Side-chain substitutions in a nanobody against the universal stress protein UspA

The target was the universal stress protein UspA from a Clostridiales bacterium.

Target sequence: MGKSHNVLICVTRQRSCERLIRVGYERSKLSGGKPYVIHVAPIGENFLGNPKEGEALDYLFDISKQVGAEMTVLRSDEVVEVLSSFSEKHGIGIMVLGEPPKSQHKSNIIERLKRKLKDVEFIVVPA

Starting nanobody, numbered sequentially rather than by an antibody scheme: QVQLVESGGGLVQAGDSLRLSCAASGRTDDVFTMAWFRQAPGKEREFVAAINWITGRTYYADSVRGRFTISKDNAKNTVNLRMNSLKSEDTAIYYCAAMERITTTGFRRPEEYAYWGQGTQVTVSS

In silico complex, binder last:
């Protein structure tokens, strides 16, 4: 399997998409794996935090295509489950995420992901 | 939790047009991609066309590009496939499919779709 070093880039807000995608793309070149971009929008929230959702999705499509990343967008409150399932299905070995806001200490999505995905390297990109 | 019902199939002659419809019901709020696939006897199910529910972008298999048009009716949660210049090679069971995500390349893969209709037969005679 030449795909065990695939990179999953987890984007949440439009302002940070390019930075996260660049970090993940550069890492995918080093690992030899394929880059994937995923956006899991919470129920009731706009895609990428942008009320003009069609424009947000077109923007994300364009920058993902520039780096050859397959892009997936969905709406769910079950972020840990979605990211874990996607990672197993696509052989993700490296996950790129943005640093969570301090107000979300109790949920600690990154620590929950690390417990479920013990063989995955996590890259947390500062805000 | 999403039900899909196709209609509009039938027997037509080569060169004719036909319009298929797929009505979605149930928990449709998070259906973001709808597509048509087809399966001819002895062949695997193949991608025909897809539409992104949010952006309105459409995608087509090369074999139907320029002849088929996929469109959506948001008010009725319905996707249509207008098939022009039909050929005998278009004979197949046509399936409507839906998934609760948007993808850049995965929309062509049948295994990405969680919901499927029962299919409607299209037969093109010469």
């Amino acid at each position: 399997m030449g795909k065990s070093h695939n990179v999953l880039i987890c984007v949440t807000r439009q302002r940070s998409c390019e930075r996260l995608i660049r970090v993940g793309y550069e890492r995918s070149k080093l690992s030899g794996g394929k880059p994937y971009v995923i956006h899991v929008a919470p129920i009731g929230e706009n895609f990428l935090g942008n009320p003009k959702e069609g424009e947000a999705l077109d923007y994300l499509f364009d920058i993902s295509k520039q780096v050859g990343a397959e892009m997936t967008v969905l709406r769910s409150d079950e972020v840990v489950e979605v990211l874990s399932s996607f990672s197993e299905k696509h052989g993700i070995g490296i996950m790129v995420l943005g640093e969570p806001p301090k107000s979300q200490h109790k949920s600690n999505i990154i620590e929950r992901l690390k417990r479920k995905l013990k063989d995955v390297e996590f890259i947390v990109v500062p805000a | 939790q999403v039900q899909l019902v196709e209609s509009g199939g039938g027997l037509v002659q080569a060169g004719d047009s036909l319009r298929l419809s797929c009505a979605a019901s149930g928990r449709t709020d998070d259906v973001f991609t709808m597509a048509w696939f087809r399966q001819a006897p002895g062949k695997e199910r193949e991608f025909v066309a897809a539409i992104n529910w949010i952006t309105g972008r459409t995608y087509y298999a090369d074999s139907v590009r320029g002849r088929f048009t996929i469109s959506k009716d948001n008010a009725k949660n319905t996707v249509n496939l207008r098939m022009n210049s039909l050929k005998s090679e278009d004979t197949a069971i046509y399936y409507c499919a839906a998934m609760e995500r948007i993808t850049t390349t995965g929309f062509r893969r049948p295994e990405e779709y969680a919901y499927w209709g029962q299919g409607t037969q299209v037969t093109v005679s010469s």

Every structure and binding effect described here was computed, not measured.

1. The first design changed binder Ile102 to Val and Thr104 to Ile, both in CDR3. Ile102 had formed a backbone hydrogen bond with target Val73, while Thr104 had lain against target Phe61 and Met71 and hydrogen-bonded to the Met71 backbone. The pair was predicted to be strongly affinity-reducing, so the starting nanobody remained the baseline. No reliable complex emerged. Losing the threonine hydroxyl may have mattered, but neither substitution was tested alone.

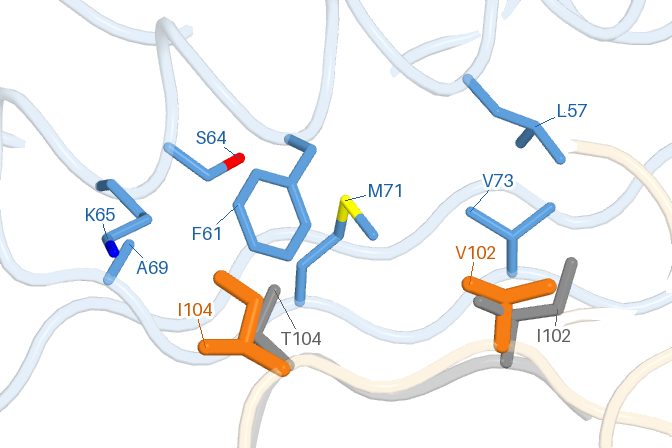
Thr104 to Ile and Ile102 to Val near target Phe61, Met71 and Val73, with old side chains gray, new ones orange and target residues blue. Only one of the repeated predictions is pictured each time, with dashes for its possible hydrogen bonds; the text goes by what most predictions agree on, which may be fewer bonds.

2. Binder Phe32 to Leu, in CDR1, came with Thr55 to Lys, in CDR2. Phe32 had rested on target Phe47 and Arg75, and Thr55 on target Leu57. This variant was predicted to bind more strongly and became the baseline. Leu32 only grazed the target, while Lys55 met target Gly54 and formed a salt bridge with Asp58. Pairing with that acidic helix residue may have helped, though the smaller side chain at position 32 could equally have been responsible.

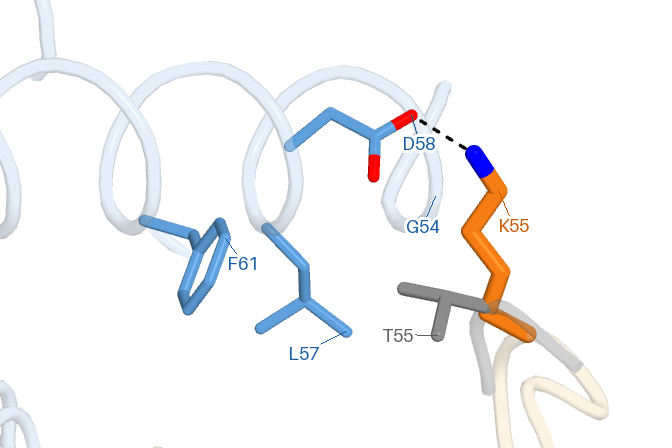
Thr55 to Lys beside target Gly54, Leu57 and Asp58.

3. The next design combined binder Ile54 to Thr, Thr103 to Tyr and Thr105 to Ser. Ile54 had touched target Phe47 and Leu57, Thr103 had touched target Thr72, and Thr105 had hydrogen-bonded to target Glu70. As modeled, the combination appeared to impair binding greatly. The nanobody shifted, with Tyr103 taking over the backbone bond to target Val73 and Ser105 those to target Met71, while Thr54 kept only target Leu57. Accommodating the bulky tyrosine may have moved CDR3 out of register with the target strand.

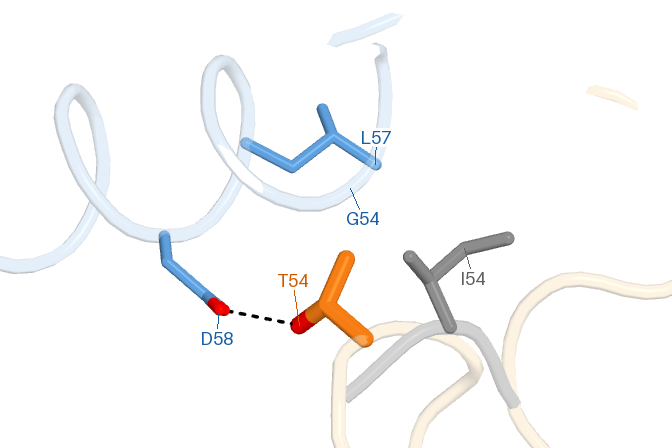
Ile54 to Thr near target Gly54, Leu57 and Asp58, with the earlier binder overlaid on the variant's pose.

4. Binder Asp30 to Ser, Thr105 to Ala and Arg109 to Ile came together. Asp30 had lacked a steady partner, while Thr105 and Arg109 had engaged target Glu70 by a hydrogen bond and a salt bridge, respectively. Predicted association was favored over the baseline, and all three were carried forward. Ala105 lay against target Glu70, and Ser30 and Ile109 made no lasting contact. Elsewhere, binder Leu32, Arg57 and Ile102 gained packing on target Phe47, Phe61 and Leu57, respectively, which perhaps outweighed the lost polar bonds.

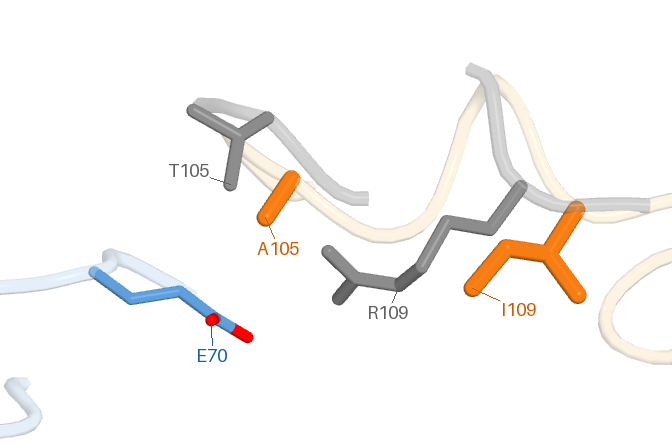
Thr105 to Ala and Arg109 to Ile, shown with target Glu70.

5. This design changed binder Ile54 to Ala, Lys55 to His and Arg101 to Ile. Ile54 had contacted target Glu53 and Leu57, Lys55 target Gly54 and Asp58, and Arg101 target Leu74, close to the like-charged Lys89. The computed effect was strongly affinity-reducing. Ala54 and Ile101 scarcely reached the target, and His55 sat on target Leu57 without a salt bridge. Lost packing probably cost more than any relief of charge repulsion returned.

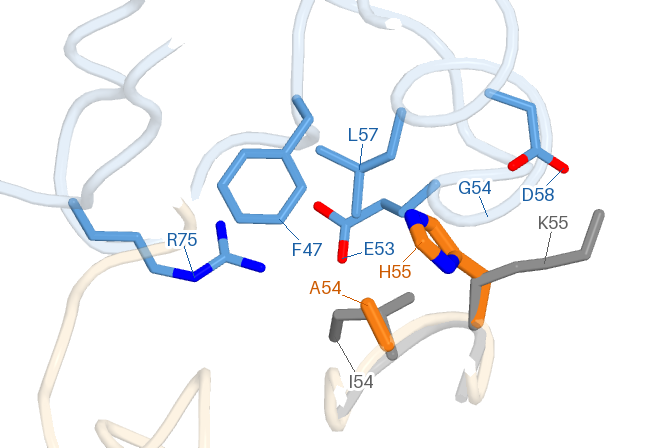
Lys55 to His and Ile54 to Ala near target Glu53, Gly54, Leu57 and Asp58.

6. Binder Ile102 to Leu was paired with Thr103 to Ile. Ile102 had touched target Leu57 and bonded to the Val73 backbone, and Thr103 had hydrogen-bonded to target Met71 and Thr72. The variant was expected to bind far less strongly. Leu102 kept the backbone bond but left target Leu57, and Ile103 rested on target Thr72 without hydrogen bonds. Altered branching at 102 or extra nonpolar bulk at 103 may have fitted the strand poorly.

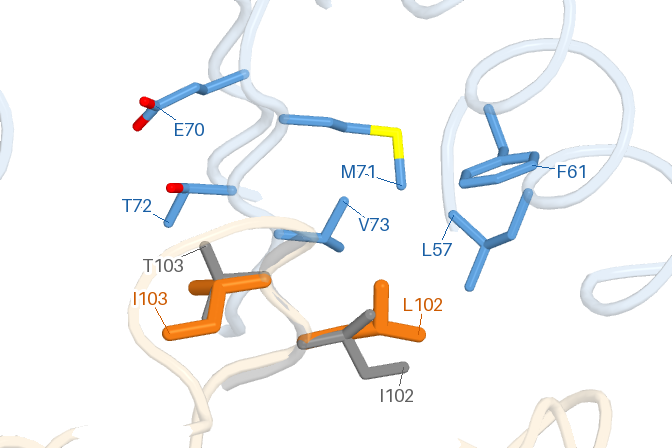
Ile102 to Leu and Thr103 to Ile beside target Leu57, Met71, Thr72 and Val73.

7. Next came binder Leu32 to Ile and Arg101 to Ser, at residues that had touched target Phe47 and Leu74, respectively. In the model, the pair appeared to impair binding severely. Ile32 left target Phe47 and only brushed Leu74 and Arg75, while Ser101 still met target Leu74. Isoleucine branches closer to the backbone than leucine, which may have kept it from the aromatic ring.

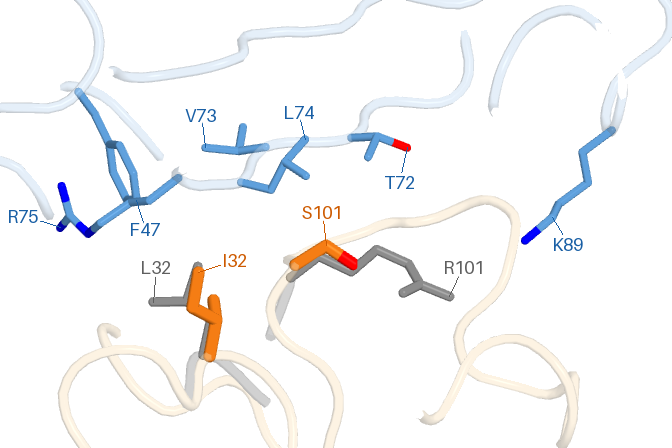
Arg101 to Ser and Leu32 to Ile near target Phe47, Leu74, Arg75 and Lys89.

8. The substitutions here were binder Lys55 to Arg, Thr103 to Leu and Glu112 to Tyr. Lys55 and Glu112 had formed salt bridges with target Asp58 and Lys89, and Thr103 had bonded to target Met71 and Thr72. Computed association was disfavored relative to the baseline. Arg55 reproduced the lysine's contacts, whereas Leu103 and Tyr112 merely leaned on target Thr72 and Lys89. The lost charge pair and the larger residue at 103 were plausible causes.

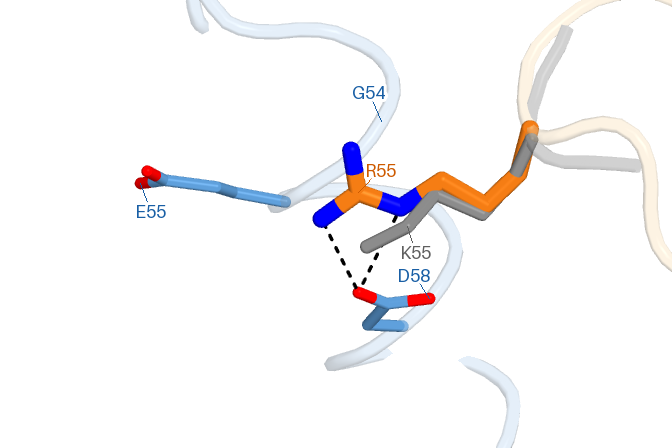
Lys55 to Arg beside target Gly54, Glu55 and Asp58.

9. Binder Asn52 to Met, Lys55 to His and Ile102 to Phe followed. Asn52 had grazed target Phe61, Lys55 had paired with target Asp58, and the Ile102 side chain had met target Leu57. The set was predicted to be affinity-reducing. Met52 made little contact, His55 touched target Gly54 and Leu57 but not Asp58, and Phe102 lay on target Met71. Its ring may have disturbed neighboring binder Thr103, which lost its bond to the target's Met71 backbone.

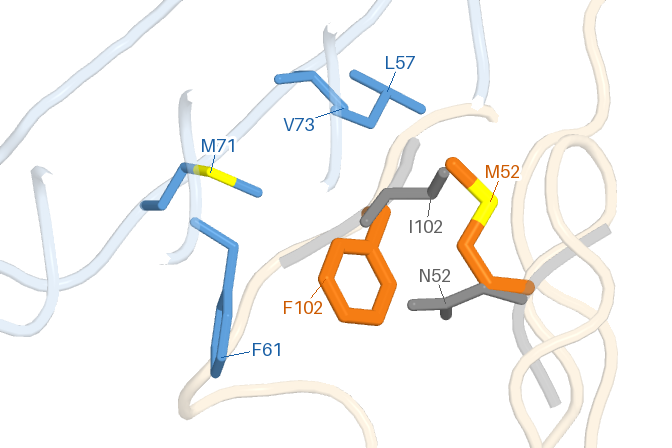
Ile102 to Phe and Asn52 to Met among target Leu57, Phe61, Met71 and Val73.

10. Two adjacent binder residues changed, Arg101 to Ile and Ile102 to Ala. Their side chains had rested on target Leu74 and Leu57, respectively. By prediction, the variant bound much less strongly. Ile101 only skimmed target Thr72 and Val73, and Ala102 retained just the backbone bond to target Val73. Backbone pairing apparently needed side-chain packing around it.

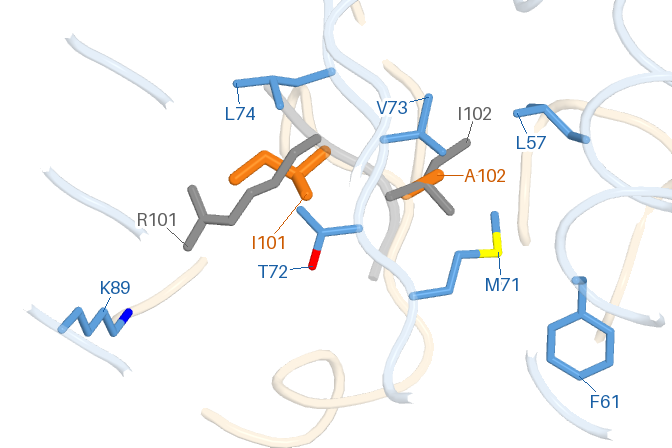
Ile102 to Ala and Arg101 to Ile near target Leu57, Thr72, Val73 and Leu74.

11. This design carried binder Leu32 to Ser, Ile54 to Val and Arg108 to Pro. Leu32 had touched target Phe47, Ile54 target Glu53 and Leu57, and Arg108 nothing consistently. The modeled substitutions appeared to impair binding greatly. Ser32 and Pro108 had no stable partner, Val54 kept only target Leu57, and binder Thr103 lost its hydrogen bonds. Shortening two hydrophobic side chains was a likely cost, although proline could also have strained CDR3.

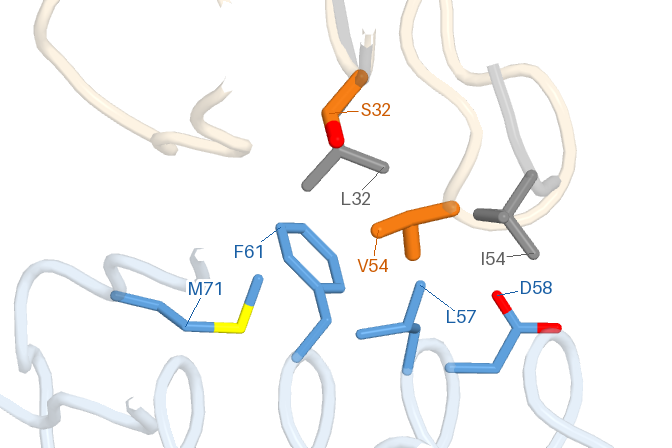
Ile54 to Val and Leu32 to Ser with target Leu57, Asp58, Phe61 and Met71, the earlier binder overlaid on the variant's pose.

12. Binder Leu32 to Val accompanied Arg57 to Leu. Leu32 had contacted target Phe47, while Arg57, in CDR2, had formed a salt bridge with target Asp58 and lain against Phe61. Predicted association was heavily disfavored relative to the baseline. Val32 hardly reached target Phe47, and the new leucine kept target Phe61 but could not pair with Asp58. Arginine probably suited this helix by offering both a charge and a long packing surface.

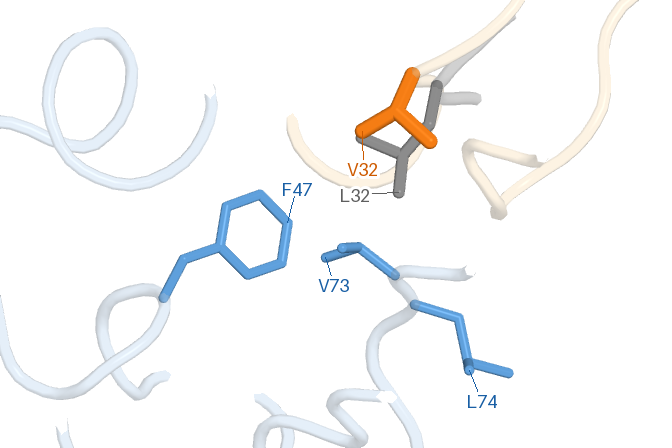
Leu32 to Val near target Phe47, Val73 and Leu74.

13. Binder Arg57 to Leu appeared again, now with Arg101 to Phe. Arg57 had engaged target Asp58 and Phe61, and Arg101 had touched target Leu74 near Lys89. The pair was computed to be affinity-reducing. The leucine only brushed target Phe61, while Phe101 lay across target Thr72 and Leu74. Since position 101 kept its packing, suspicion fell mainly on the contacts lost at binder position 57.

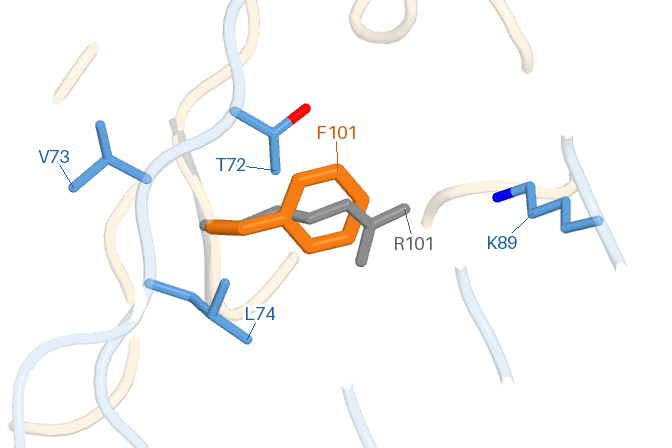
Arg101 to Phe beside target Thr72, Leu74 and Lys89.

14. The next substitutions were binder Ile54 to Asn, Arg57 to Phe and Thr104 to Tyr. Between them, the old residues had covered target Glu53, Leu57, Asp58 and Phe61 on the helix and Met71 on the strand. The variant was expected to bind far less strongly. It could not be placed with confidence, so contacts offered no explanation. As in the first design, a larger residue at 104 may not have fitted between helix and strand.

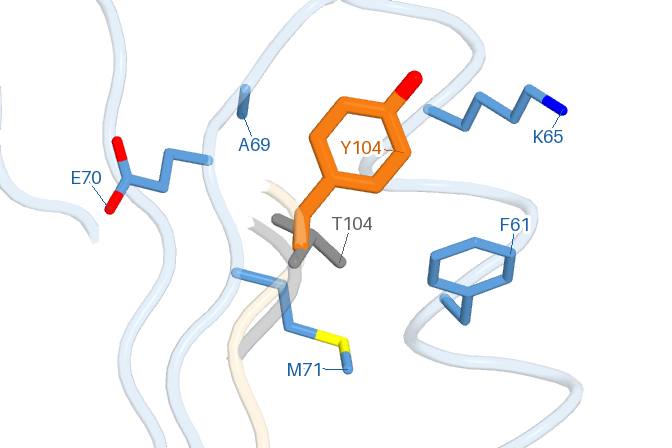
Thr104 to Tyr near target Phe61, Lys65 and Met71.

15. Binder Lys55 to Thr, a return to the starting residue, came with Thr103 to Ser. Lys55 had touched target Gly54 and paired with Asp58, and Thr103 had bonded to target Met71 and Thr72. As modeled, the pair appeared to enhance binding, and this design became the baseline. Thr55 fitted against target Gly54, Leu57 and Asp58, while Ser103 made only faint contact. Binder Ile54 gained target Phe47, and Ile102 moved its packing from target Leu57 to Val73. A better fit may have outweighed the lost polar bonds, and the lysine's salt bridge was apparently dispensable.

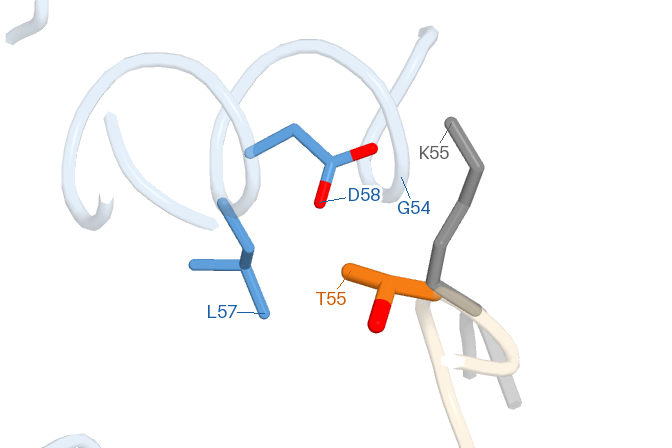
Lys55 to Thr beside target Gly54, Leu57 and Asp58.

16. This design changed binder Leu32 to Tyr and Glu112 to Tyr. Leu32 had touched target Phe47, and Glu112 had paired with target Lys89. Modeled association was strongly disfavored relative to the baseline. Tyr32 kept target Phe47 and added a hydrogen bond to Arg75, but Tyr112 only grazed target Lys89 and His90. The missing salt bridge, or renewed aromatic bulk at 32, may have been responsible.

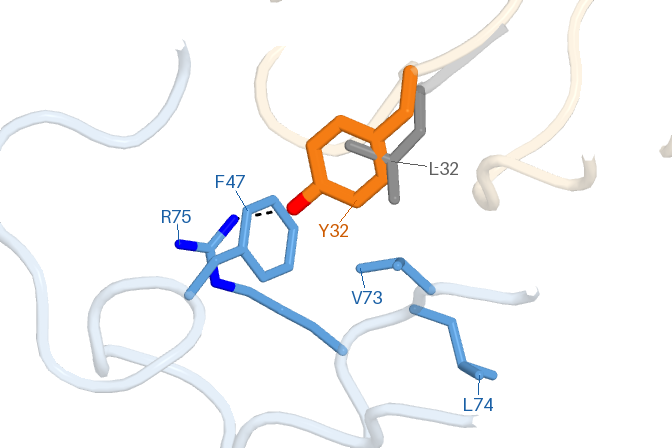
Leu32 to Tyr near target Phe47 and Arg75.

17. Binder Ile102 to Gly was combined with Glu112 to Leu. Ile102 had held target Val73 by both packing and a backbone bond, and Glu112 had paired with target Lys89. The predicted effect was strongly affinity-reducing. No dependable pose was found, so any reason was conjecture, but glycine could have loosened CDR3 while leucine removed a complementary charge.

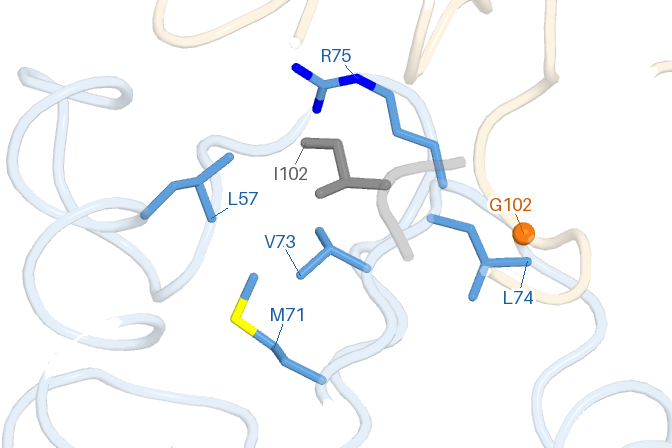
Ile102 to Gly near target Leu57, Met71 and Val73, with the variant overlaid on the earlier design's pose.

The best design overall was the fifteenth, which had a confidently modeled interface and was predicted to bind far better than the start. It carried Asp30 to Ser, Phe32 to Leu, Thr103 to Ser, Thr105 to Ala and Arg109 to Ile.

Final sequence: QVQLVESGGGLVQAGDSLRLSCAASGRTDSVLTMAWFRQAPGKEREFVAAINWITGRTYYADSVRGRFTISKDNAKNTVNLRMNSLKSEDTAIYYCAAMERISTAGFRIPEEYAYWGQGTQVTVSS

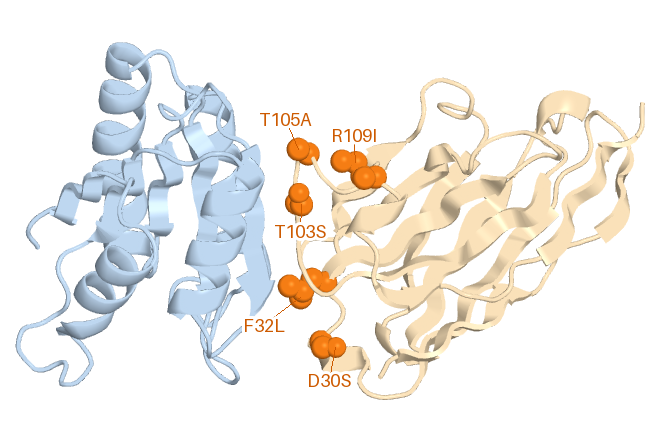
The whole final complex, with the target pale blue, the binder pale orange and side chains that differ from the start shown as orange spheres.

Because substitutions always came in groups, the preferences at single positions remained inferences. The predictions favored a CDR3 whose backbone paired with the target strand, with binder Ile102 at target Val73 and binder Thr104 at target Met71 and against Phe61. Around these they favored small residues, serine at 103 and alanine at 105, along with Arg101 on target Leu74 and an acidic Glu112 opposite target Lys89. At the target helix and nearby loop, they favored hydrophobic binder Leu32 and Ile54 on target Phe47, Ile54 and a compact Thr55 on target Leu57, and a long, positive Arg57 spanning target Asp58 and Phe61.

Salt bridges from binder positions 55 and 109 appeared unnecessary. The predictions went against designs that enlarged binder residues 103 or 104, made 54 smaller or polar, replaced Leu32 or Ile102 even with close relatives, or gave up Arg57, Arg101 or Glu112.